# Supplementary Note: Sequence edits in a nanobody against a DUF2442 domain-containing protein

## The site and the starting interface

The target is a DUF2442 domain-containing protein from Nitrospira. The site addressed here poses a mixed chemical problem. Nonpolar and aromatic side chains form a greasy surface, but acidic residues surround it and a few basic ones sit among them. A binder must cover the greasy part without leaving its own charges badly matched at the edges. The binder is a nanobody, a single antibody domain whose three variable loops (CDR1, CDR2 and CDR3) usually make most of the contact.

Structures and outcomes alike are computed: a model judged each predicted interface, and nothing was measured.

Target sequence: MVTNEPRISTIEVSDETITAQLTDGRKISVPLVWSWRLTNATPEQRKNFQIIGNGHGVHWPDVDEDISAIGMLEGLPARPVKHPV

Starting nanobody: QVQLVESGGGLVQVGGSLRLSCVVSGSIFSRSMVGWYRQAPGKRREMVADITSDGYTEYAGSVKGRFTISRDNAKKTSYLQMNNVKPEDTGVYYCRLLFFTAYWGQGTQVTVSS

A model of the two together, with the target as the first chain:
Amino acid sequence: MVTNEPRISTIEVSDETITAQLTDGRKISVPLVWSWRLTNATPEQRKNFQIIGNGHGVHWPDVDEDISAIGMLEGLPARPVKHPV
Amino acid sequence: QVQLVESGGGLVQVGGSLRLSCVVSGSIFSRSMVGWYRQAPGKRREMVADITSDGYTEYAGSVKGRFTISRDNAKKTSYLQMNNVKPEDTGVYYCRLLFFTAYWGQGTQVTVSS
């Protein structure tokens, strides 16, 4: 049961990481290279973000990138597997 | 592979109603934020409605009170119920699935005629 989904209060993009501060006190960093669009963005474009979905995600209008809090916590999306593990 | 297929678009009269559907192939649907976006000719694509995995909804001001987004996790489907449509609602409507990053459907045309 998903009743307390993670919510982002703020986000920072460095030359190597994307780091989210969550409202429950956790701090999550993922490699910048997970986002092609942010990797190729200028520092100014990386700083221009909007919190969306009441903290469920972040939108960067200058590079048209969206990243979800759940995706950051669970990592890069797994493709549907053809064969069960 | 994650694939999104929109359907339900078409011609609708001003003041009428239309229901769009987005069927998603992929196990990440139930944990993803789902959205509907639209693009009119000569304009940027804009958010219309979003629904989070836990059911929080958000609407563009121009459609609030007229459109309703919903989801059925068992069917891996999102719906956009469009009521009291206006000429400015004309455009291509895209389903968007957000897990880590966004996945987009091909779009379905909605045309509002007077």
């Amino acid at each position: 049961m998903v009743t307390n989904e993670p919510r982002i209060s703020t986000i920072e993009v460095s030359d190597e990481t994307i780091t989210a501060q969550l409202t429950d006190g956790r701090k999550i960093s993922v490699p910048l290279v997970w986002s092609w669009r942010l990797t190729n963005a200028t520092p100014e474009q990386r700083k221009n973000f909007q919190i969306i979905g009441n903290g469920h995600g972040v939108h960067w209008p200058d590079v048209d990138e969206d990243i979800s809090a759940i995706g950051m916590l669970e990592g890069l999306p797994a493709r549907p597997v053809k064969h069960p593990v | 592979q994650v694939q999104l297929v929109e359907s339900g678009g078409g011609l609708v009269q001003v003041g009428g109603s239309l229901r769009l559907s987005c069927v998603v192939s992929g196990s990440i649907f139930s944990r993803s934020m789902v959205g509907w976006y639209r693009q009119a000719p000569g304009k940027r694509r804009e958010m219309v409605a979003d629904i989070t995995s836990d059911g929080y909804t958000e609407y563009a001001g121009s459609v609030k009170g007229r459109f309703t987004i919903s989801r059925d996790n068992a069917k891996k489907t999102s719906y956009l119920q469009m009521n009291n449509v206006k000429p400015e609602d004309t455009g291509v409507y895209y389903c968007r699935l957000l897990f880590f990053t966004a996945y987009w459907g091909q779009g379905t045309q909605v045309t509002v005629s007077s």

Both chains are numbered sequentially, without a standard antibody scheme. In the starting model, CDR3 of the binder covered the target's greasy patch. Its F100 lay against W34, I67 and L76, among others, while its R96 paired with the target's D66. In CDR1, the binder's R31 formed a salt bridge with the target's E74. CDR2 ran along the target's E5, G53 and H56. Each round below is compared with the working design, the best found up to that point.

## Round 1: F99->L

F99 sits in CDR3. Its ring rested against the target's I70, G71 and E74, and its backbone hydrogen-bonded with S68. The edit put a smaller, non-aromatic side chain there.

Predicted binding was essentially unchanged, and the working design kept F99. L99 retained a backbone hydrogen bond to S68 but lost the steady side-chain contacts. The contacts do not explain why that loss cost so little.

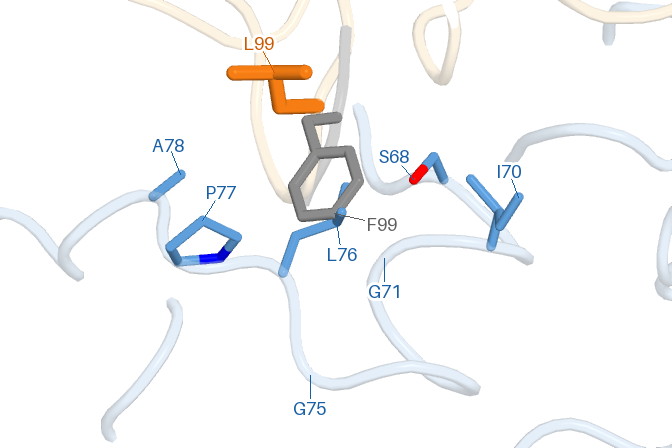
Close-up of F99->L, with the old side chain in gray, the new one in orange and target residues, including S68, I70, G71 and L76, in blue. Only one of the repeated predictions is pictured each time, with dashes for its possible hydrogen bonds; a bond that most other predictions lack is treated as absent in the text.

## Round 2: S53->T + D54->T + F99->T

Two CDR2 residues and one in CDR3 changed to threonine. S53 hydrogen-bonded to the target's E5. D54 paired with R7 and hydrogen-bonded to H56, though it also sat near the like charge of E5. F99 covered I70, G71 and E74.

The triple edit is predicted to impair binding severely, and it was dropped. The model gave no placement reliable enough to read new contacts from. Loss of the charge at 54 and the aromatic ring at 99 may both have contributed, but the round cannot separate them.

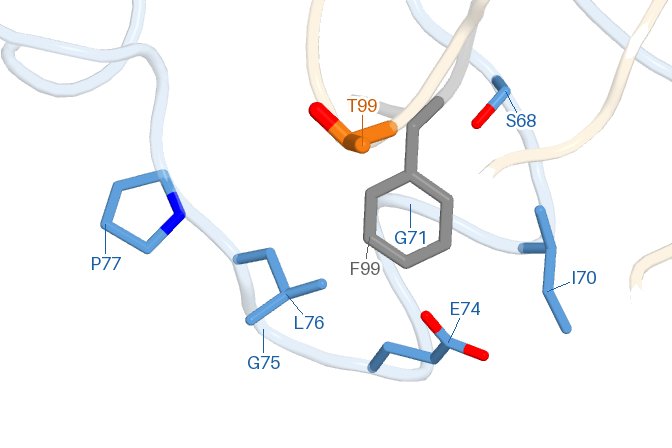
Close-up of F99->T, showing target residues S68, I70, G71, E74, G75, L76 and P77.

## Round 3: T52->Q

T52, in CDR2, lay against the target's G53 and H56. Glutamine is longer and carries an amide.

This single edit is a poorer predicted binder, so T52 stayed. The new side chain could not be placed with confidence. A plausible reason is size: the longer glutamine may not fit where compact threonine did.

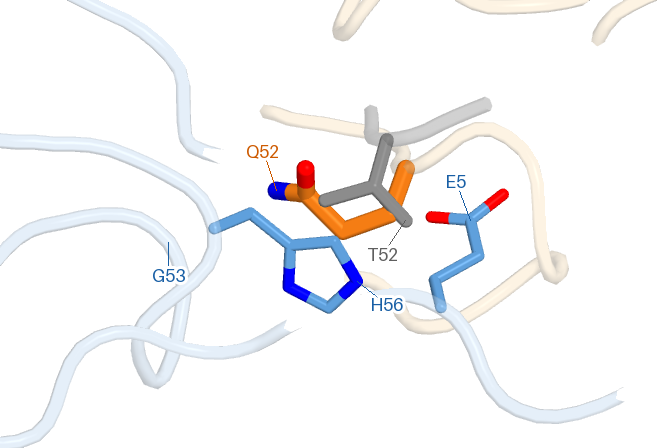
Close-up of T52->Q, showing target residues E5, G53 and H56.

## Round 4: S27->Y + D54->Y

S27, in CDR1, had no lasting contact with the target. D54, in CDR2, paired with R7, hydrogen-bonded to H56 and lay against E5. Both became tyrosine.

The pair is computed to be unfavorable and was not kept. Without a dependable pose, its contacts remain unknown. Tyrosine cannot replace the negative charge that D54 offered R7, which may be part of the loss, although the S27 edit was never tested alone.

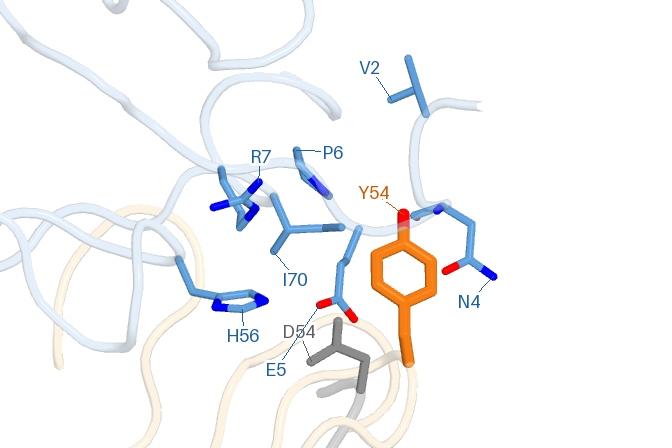
Close-up of D54->Y, showing target residues V2, N4, E5, P6, R7, H56 and I70.

## Round 5: D50->M

D50 lies at the start of CDR2 and made no steady contact with the target. Methionine replaced its negative charge with a flexible, nonpolar side chain.

The edit is predicted to improve binding, and M50 entered the working design. It came only lightly against the target's I52 and G53, while the binder's M33 moved its contact from G53 to H56. The likely reason is that an uncharged side chain suits the neighborhood of nonpolar I52 better than aspartate.

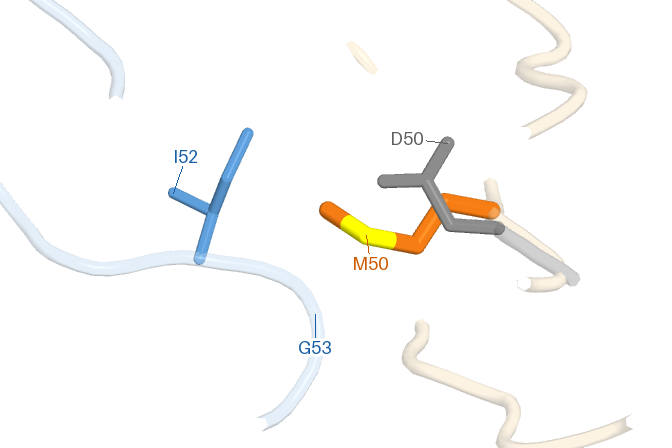
Close-up of D50->M, showing target residues I52 and G53.

## Round 6: F100->Y

F100, in CDR3, was buried against the target's V30, W34, I67, G71, M72 and L76. Tyrosine keeps the ring and adds a polar hydroxyl.

The modelled interaction got weaker, and F100 was retained. Y100 still touched W34, I67, G71 and L76 but no longer reached V30 or M72. In this pose, the added hydroxyl probably suited the nonpolar surroundings less well.

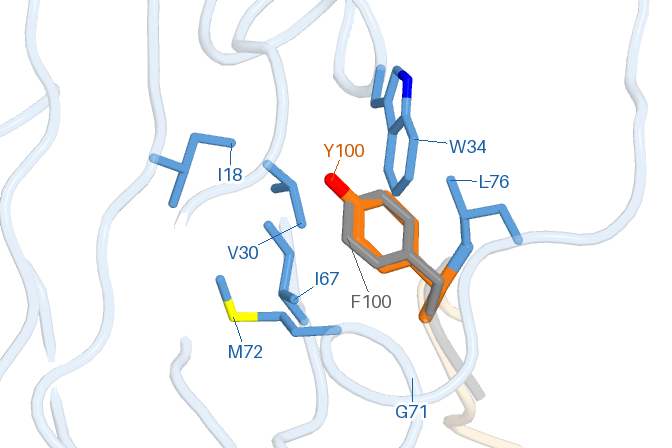
Close-up of F100->Y, showing target residues I18, V30, W34, I67, G71, M72 and L76.

## Round 7: D54->E + F99->W + F100->Y

Three edits were made together. D54 contacted E5, R7 and H56 on the target; F99 covered I70, G71, E74 and P77; F100 filled the surface around W34 and I67.

The combination is a better predicted binder, and all three edits were carried forward. The whole pose shifted. W99 kept I70, G71 and E74, and its side chain hydrogen-bonded to the backbone of G75. Y100 now lay against W34, G75 and L76. E54 stayed by E5 but lost R7 and H56. Elsewhere, the binder's Y37 gained a hydrogen bond to D66. Tryptophan's larger, partly polar ring may have helped, but the gain belongs to the set.

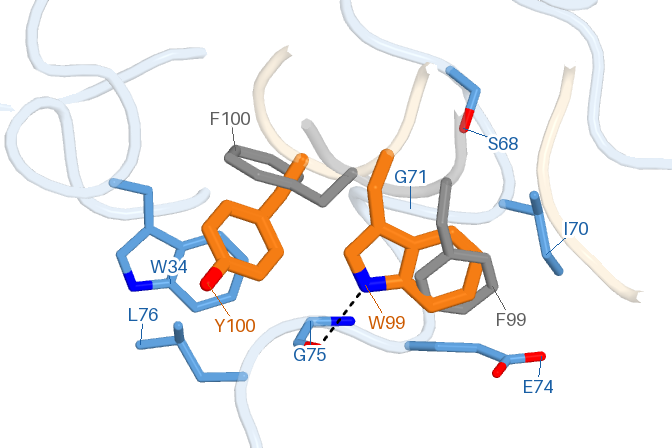
Close-up of F99->W and F100->Y, showing target residues W34, S68, I70, G71, E74, G75 and L76.

## Round 8: W99->N

W99 in CDR3 spanned the target's I70, G71 and E74 and hydrogen-bonded to the backbone of G75. Asparagine is small and polar.

A large predicted loss followed, so W99 remained. N99 kept a hydrogen bond to S68 but none of the broad side-chain contact, and the binder's Y56 let go of G53 and N54. The likely reason is that a small polar group cannot cover the nonpolar surface by I70.

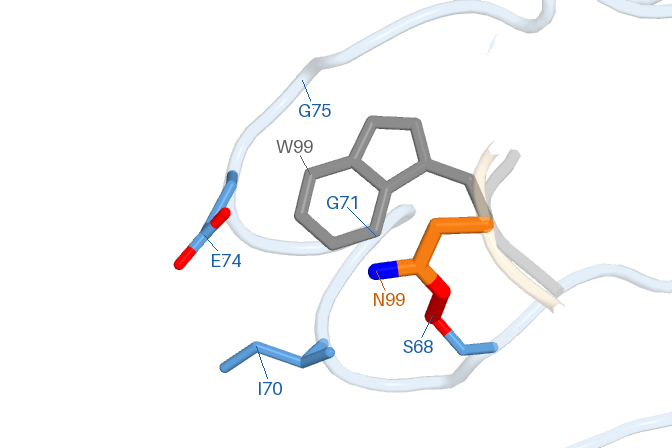
Close-up of W99->N, showing target residues S68, I70, G71, E74 and G75.

## Round 9: R31->L + Y56->L + Y100->I

R31 in CDR1 paired with the target's E74. Y56 in CDR2 lay over G53 and N54, and Y100 in CDR3 touched W34, G75 and L76. All three became aliphatic.

Together the edits are computed to be strongly unfavorable, and none was kept. No trustworthy pose emerged. The set removed one positive charge and two aromatic rings, any of which could matter; their shares are unknown.

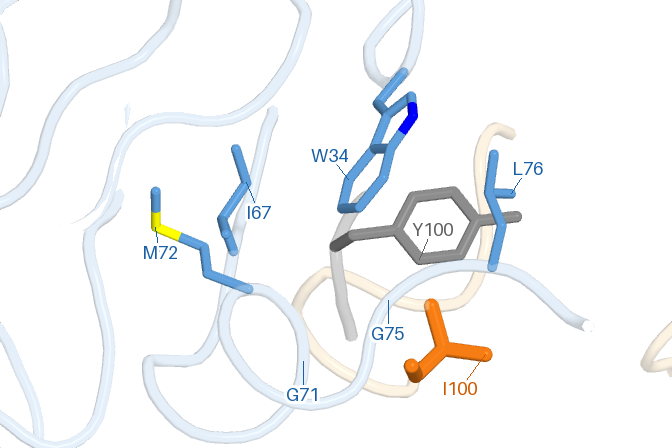
Close-up of Y100->I, with the variant laid onto the earlier design's pose and target residues W34, I67, G71, M72, G75 and L76 shown.

## Round 10: T101->L

T101, near the end of CDR3, hydrogen-bonded to the target's R37 and E65. Leucine is larger and nonpolar.

The edit is predicted to impair binding by a wide margin, and T101 was kept. The variant's contacts could not be read with confidence. Leucine's side chain cannot hydrogen-bond, which probably makes it a poor neighbor for these two charged residues.

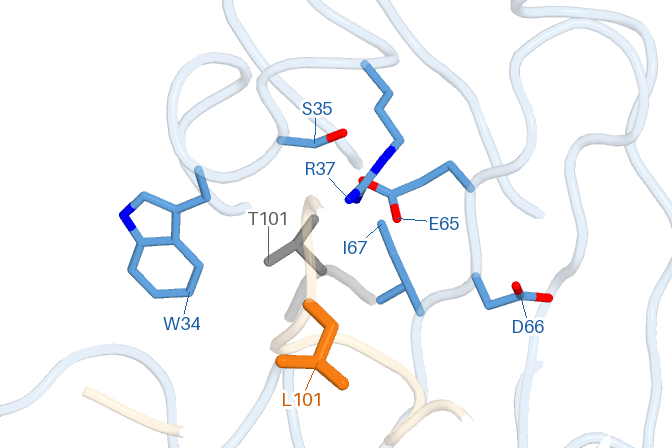
Close-up of T101->L, with the variant laid onto the earlier design's pose and target residues W34, S35, R37, E65, D66 and I67 shown.

## Round 11: S32->A

S32, in CDR1, had no steady contact with the target. Alanine removes its hydroxyl and little else.

The result was a predicted gain, and A32 joined the working design. It did not touch the target either. Elsewhere, the binder's E54 came to rest against T3, while R44 lost a hydrogen bond to the backbone of P61. These small shifts do not clearly explain the improvement.

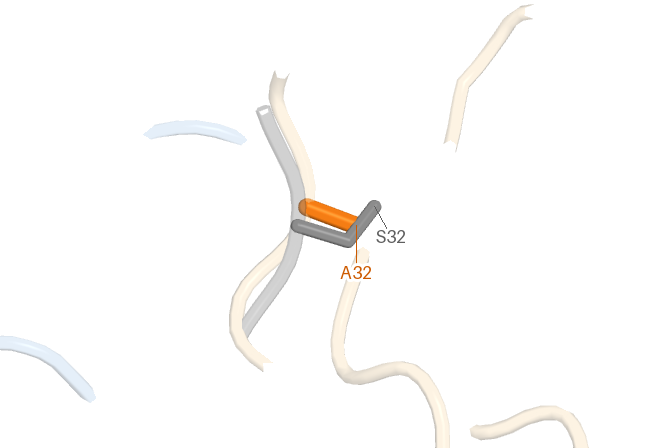
Close-up of S32->A, where no target residue is close enough to be drawn.

## Round 12: E54->D + Y100->F

E54, in CDR2, lay against the target's T3 and E5, with hydrogen bonds to the backbone of N4 and from its own backbone to E5. Y100 touched W34, G75 and L76. The edits restored the starting residues at both positions.

The modelled interaction became much weaker, and both edits were discarded. D54 regained its salt bridge with R7, and F100 again reached V30, I67 and M72. However, the binder's R45 lost its salt bridge with D64, and S53 lost a backbone hydrogen bond to E5. Those polar losses may outweigh the added greasy contact, though the two edits cannot be judged separately.

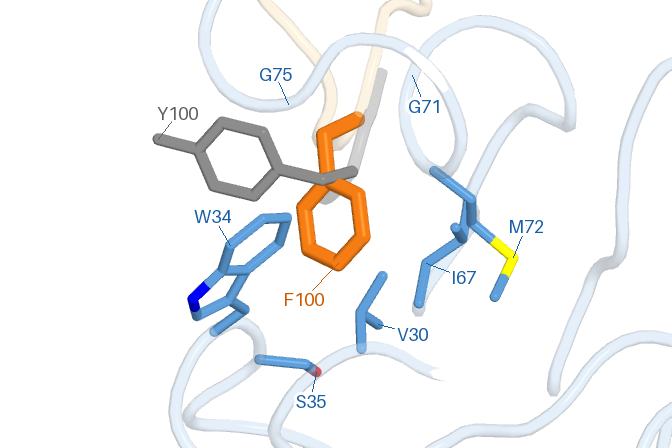
Close-up of Y100->F, showing target residues V30, W34, S35, I67, G71, M72 and G75.

## Round 13: G55->L + Y100->H

G55, in CDR2, had no steady target contact. Y100 lay against W34, G75 and L76. Leucine and histidine replaced them.

The pair is predicted to improve binding, and both edits were carried forward. L55 remained clear of the target, H100 held on to W34 and L76, and the binder's T52 settled against E5. Histidine is smaller than tyrosine yet still aromatic, which may let it keep the contact with W34. Neither edit can claim the gain alone.

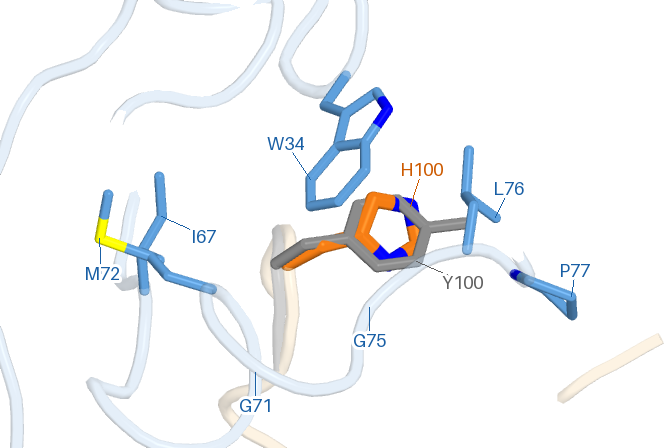
Close-up of Y100->H, showing target residues W34, I67, G71, M72, G75, L76 and P77.

## Round 14: M33->H

M33, in CDR1, touched the target's H56 and S68. Histidine swaps its flexible nonpolar chain for a polar ring.

This is a far poorer predicted binder, so M33 stayed. H33 touched the same two residues, but T52 lost its contacts with E5, and E54 lost its backbone hydrogen bond there. The polar ring may fit less well and disturb neighboring CDR2, but its direct contacts alone do not explain the loss.

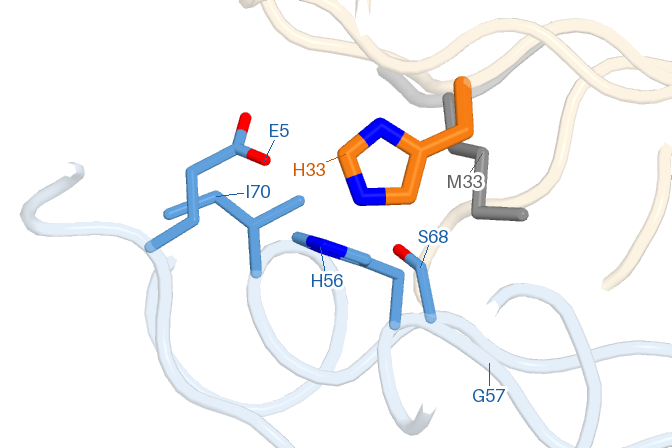
Close-up of M33->H, showing target residues E5, H56, G57, S68 and I70.

## Round 15: R31->I + L55->F

R31 lay against the target's E74 and formed a salt bridge with it. L55 had no steady target contact.

The combination is computed to be unfavorable, and the working design stood. I31 only grazed I70, F55 touched nothing steadily, and the binder's E58 lost a hydrogen bond to the backbone of N54. The missing charge opposite E74 is a likely contributor, though F55 may also have played a part.

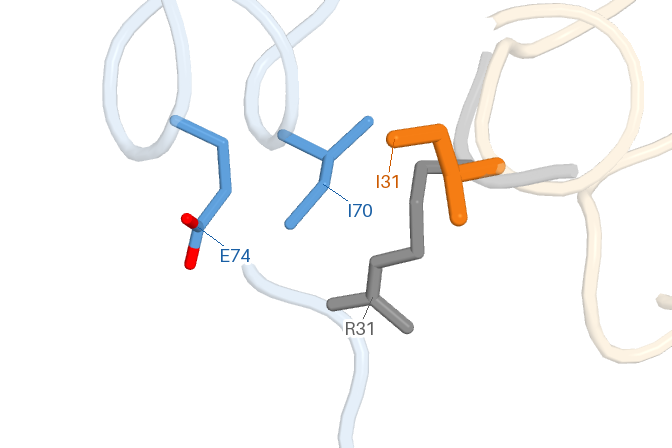
Close-up of R31->I, showing target residues I70 and E74.

## Round 16: R31->H + M50->Y + Y56->T

R31 paired with the target's E74, M50 lay against I52 and G53, and Y56 covered G53, N54 and H56.

The triple edit brought a large predicted loss and was not adopted. H31 made only slight contact with E5 and I70. Y50 kept I52 and G53, but T56 reached nothing steadily, and E58 again lost N54. The weakened pairing with E74 and the missing ring at 56 are the likeliest causes, without proof of either.

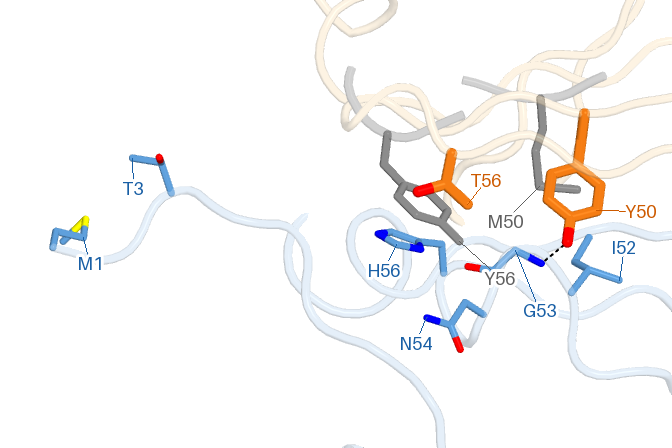
Close-up of M50->Y and Y56->T, showing target residues M1, T3, I52, G53, N54 and H56.

## The final design

The best design was the one reached in round 13. It carries S32->A, D50->M, D54->E, G55->L, F99->W and F100->H relative to the start, and is predicted to bind far better than the starting nanobody.

Final nanobody: QVQLVESGGGLVQVGGSLRLSCVVSGSIFSRAMVGWYRQAPGKRREMVAMITSELYTEYAGSVKGRFTISRDNAKKTSYLQMNNVKPEDTGVYYCRLLWHTAYWGQGTQVTVSS

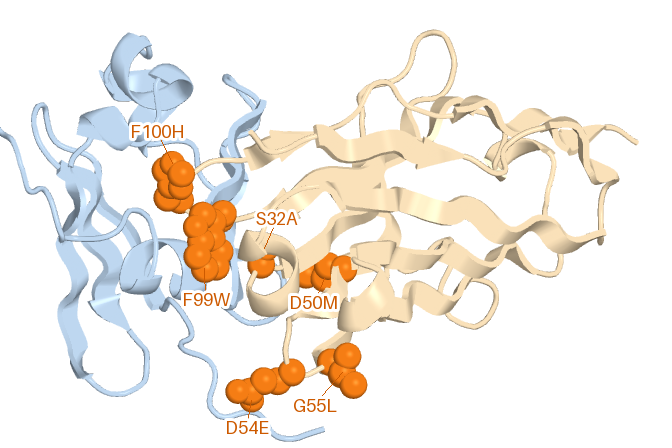
The whole final complex, with the target in pale blue, the binder in pale orange and the side chains that differ from the start as orange spheres.

## What this target wants from a binder

The predictions favor a broad nonpolar or aromatic side chain at binder position 99, over the target's I70 and G71. Tryptophan served in the final design, and leucine matched phenylalanine at the start. Asparagine alone was strongly unfavorable, and threonine failed within a set.

Position 100, facing W34 and L76, depends on context. Tyrosine lost alone but was part of a later gain, and histidine also arrived in a favorable pair. An aromatic residue is the safer choice, since isoleucine appeared only in a failed set.

Around this core, polar matches matter. Threonine at 101 suits the target's R37 and E65, where leucine did badly. Arginine at 31 suits E74; every replacement lost, though always alongside other edits. R96 and R45, never edited, face the acidic D64 and D66 in the final model.

In CDR2, the predictions favor methionine over aspartate at 50, near I52, and compact threonine over glutamine at 52. Tyrosine at 56 is worth keeping, with the caution that it was only changed in sets. At 54, glutamate belongs to the best design, but its own effect was never isolated. In CDR1, methionine at 33 was clearly preferred to histidine.

Finally, a residue need not touch the target to matter: alanine at 32 helped without contact. Nor does more contact guarantee a better prediction, as round 12 showed.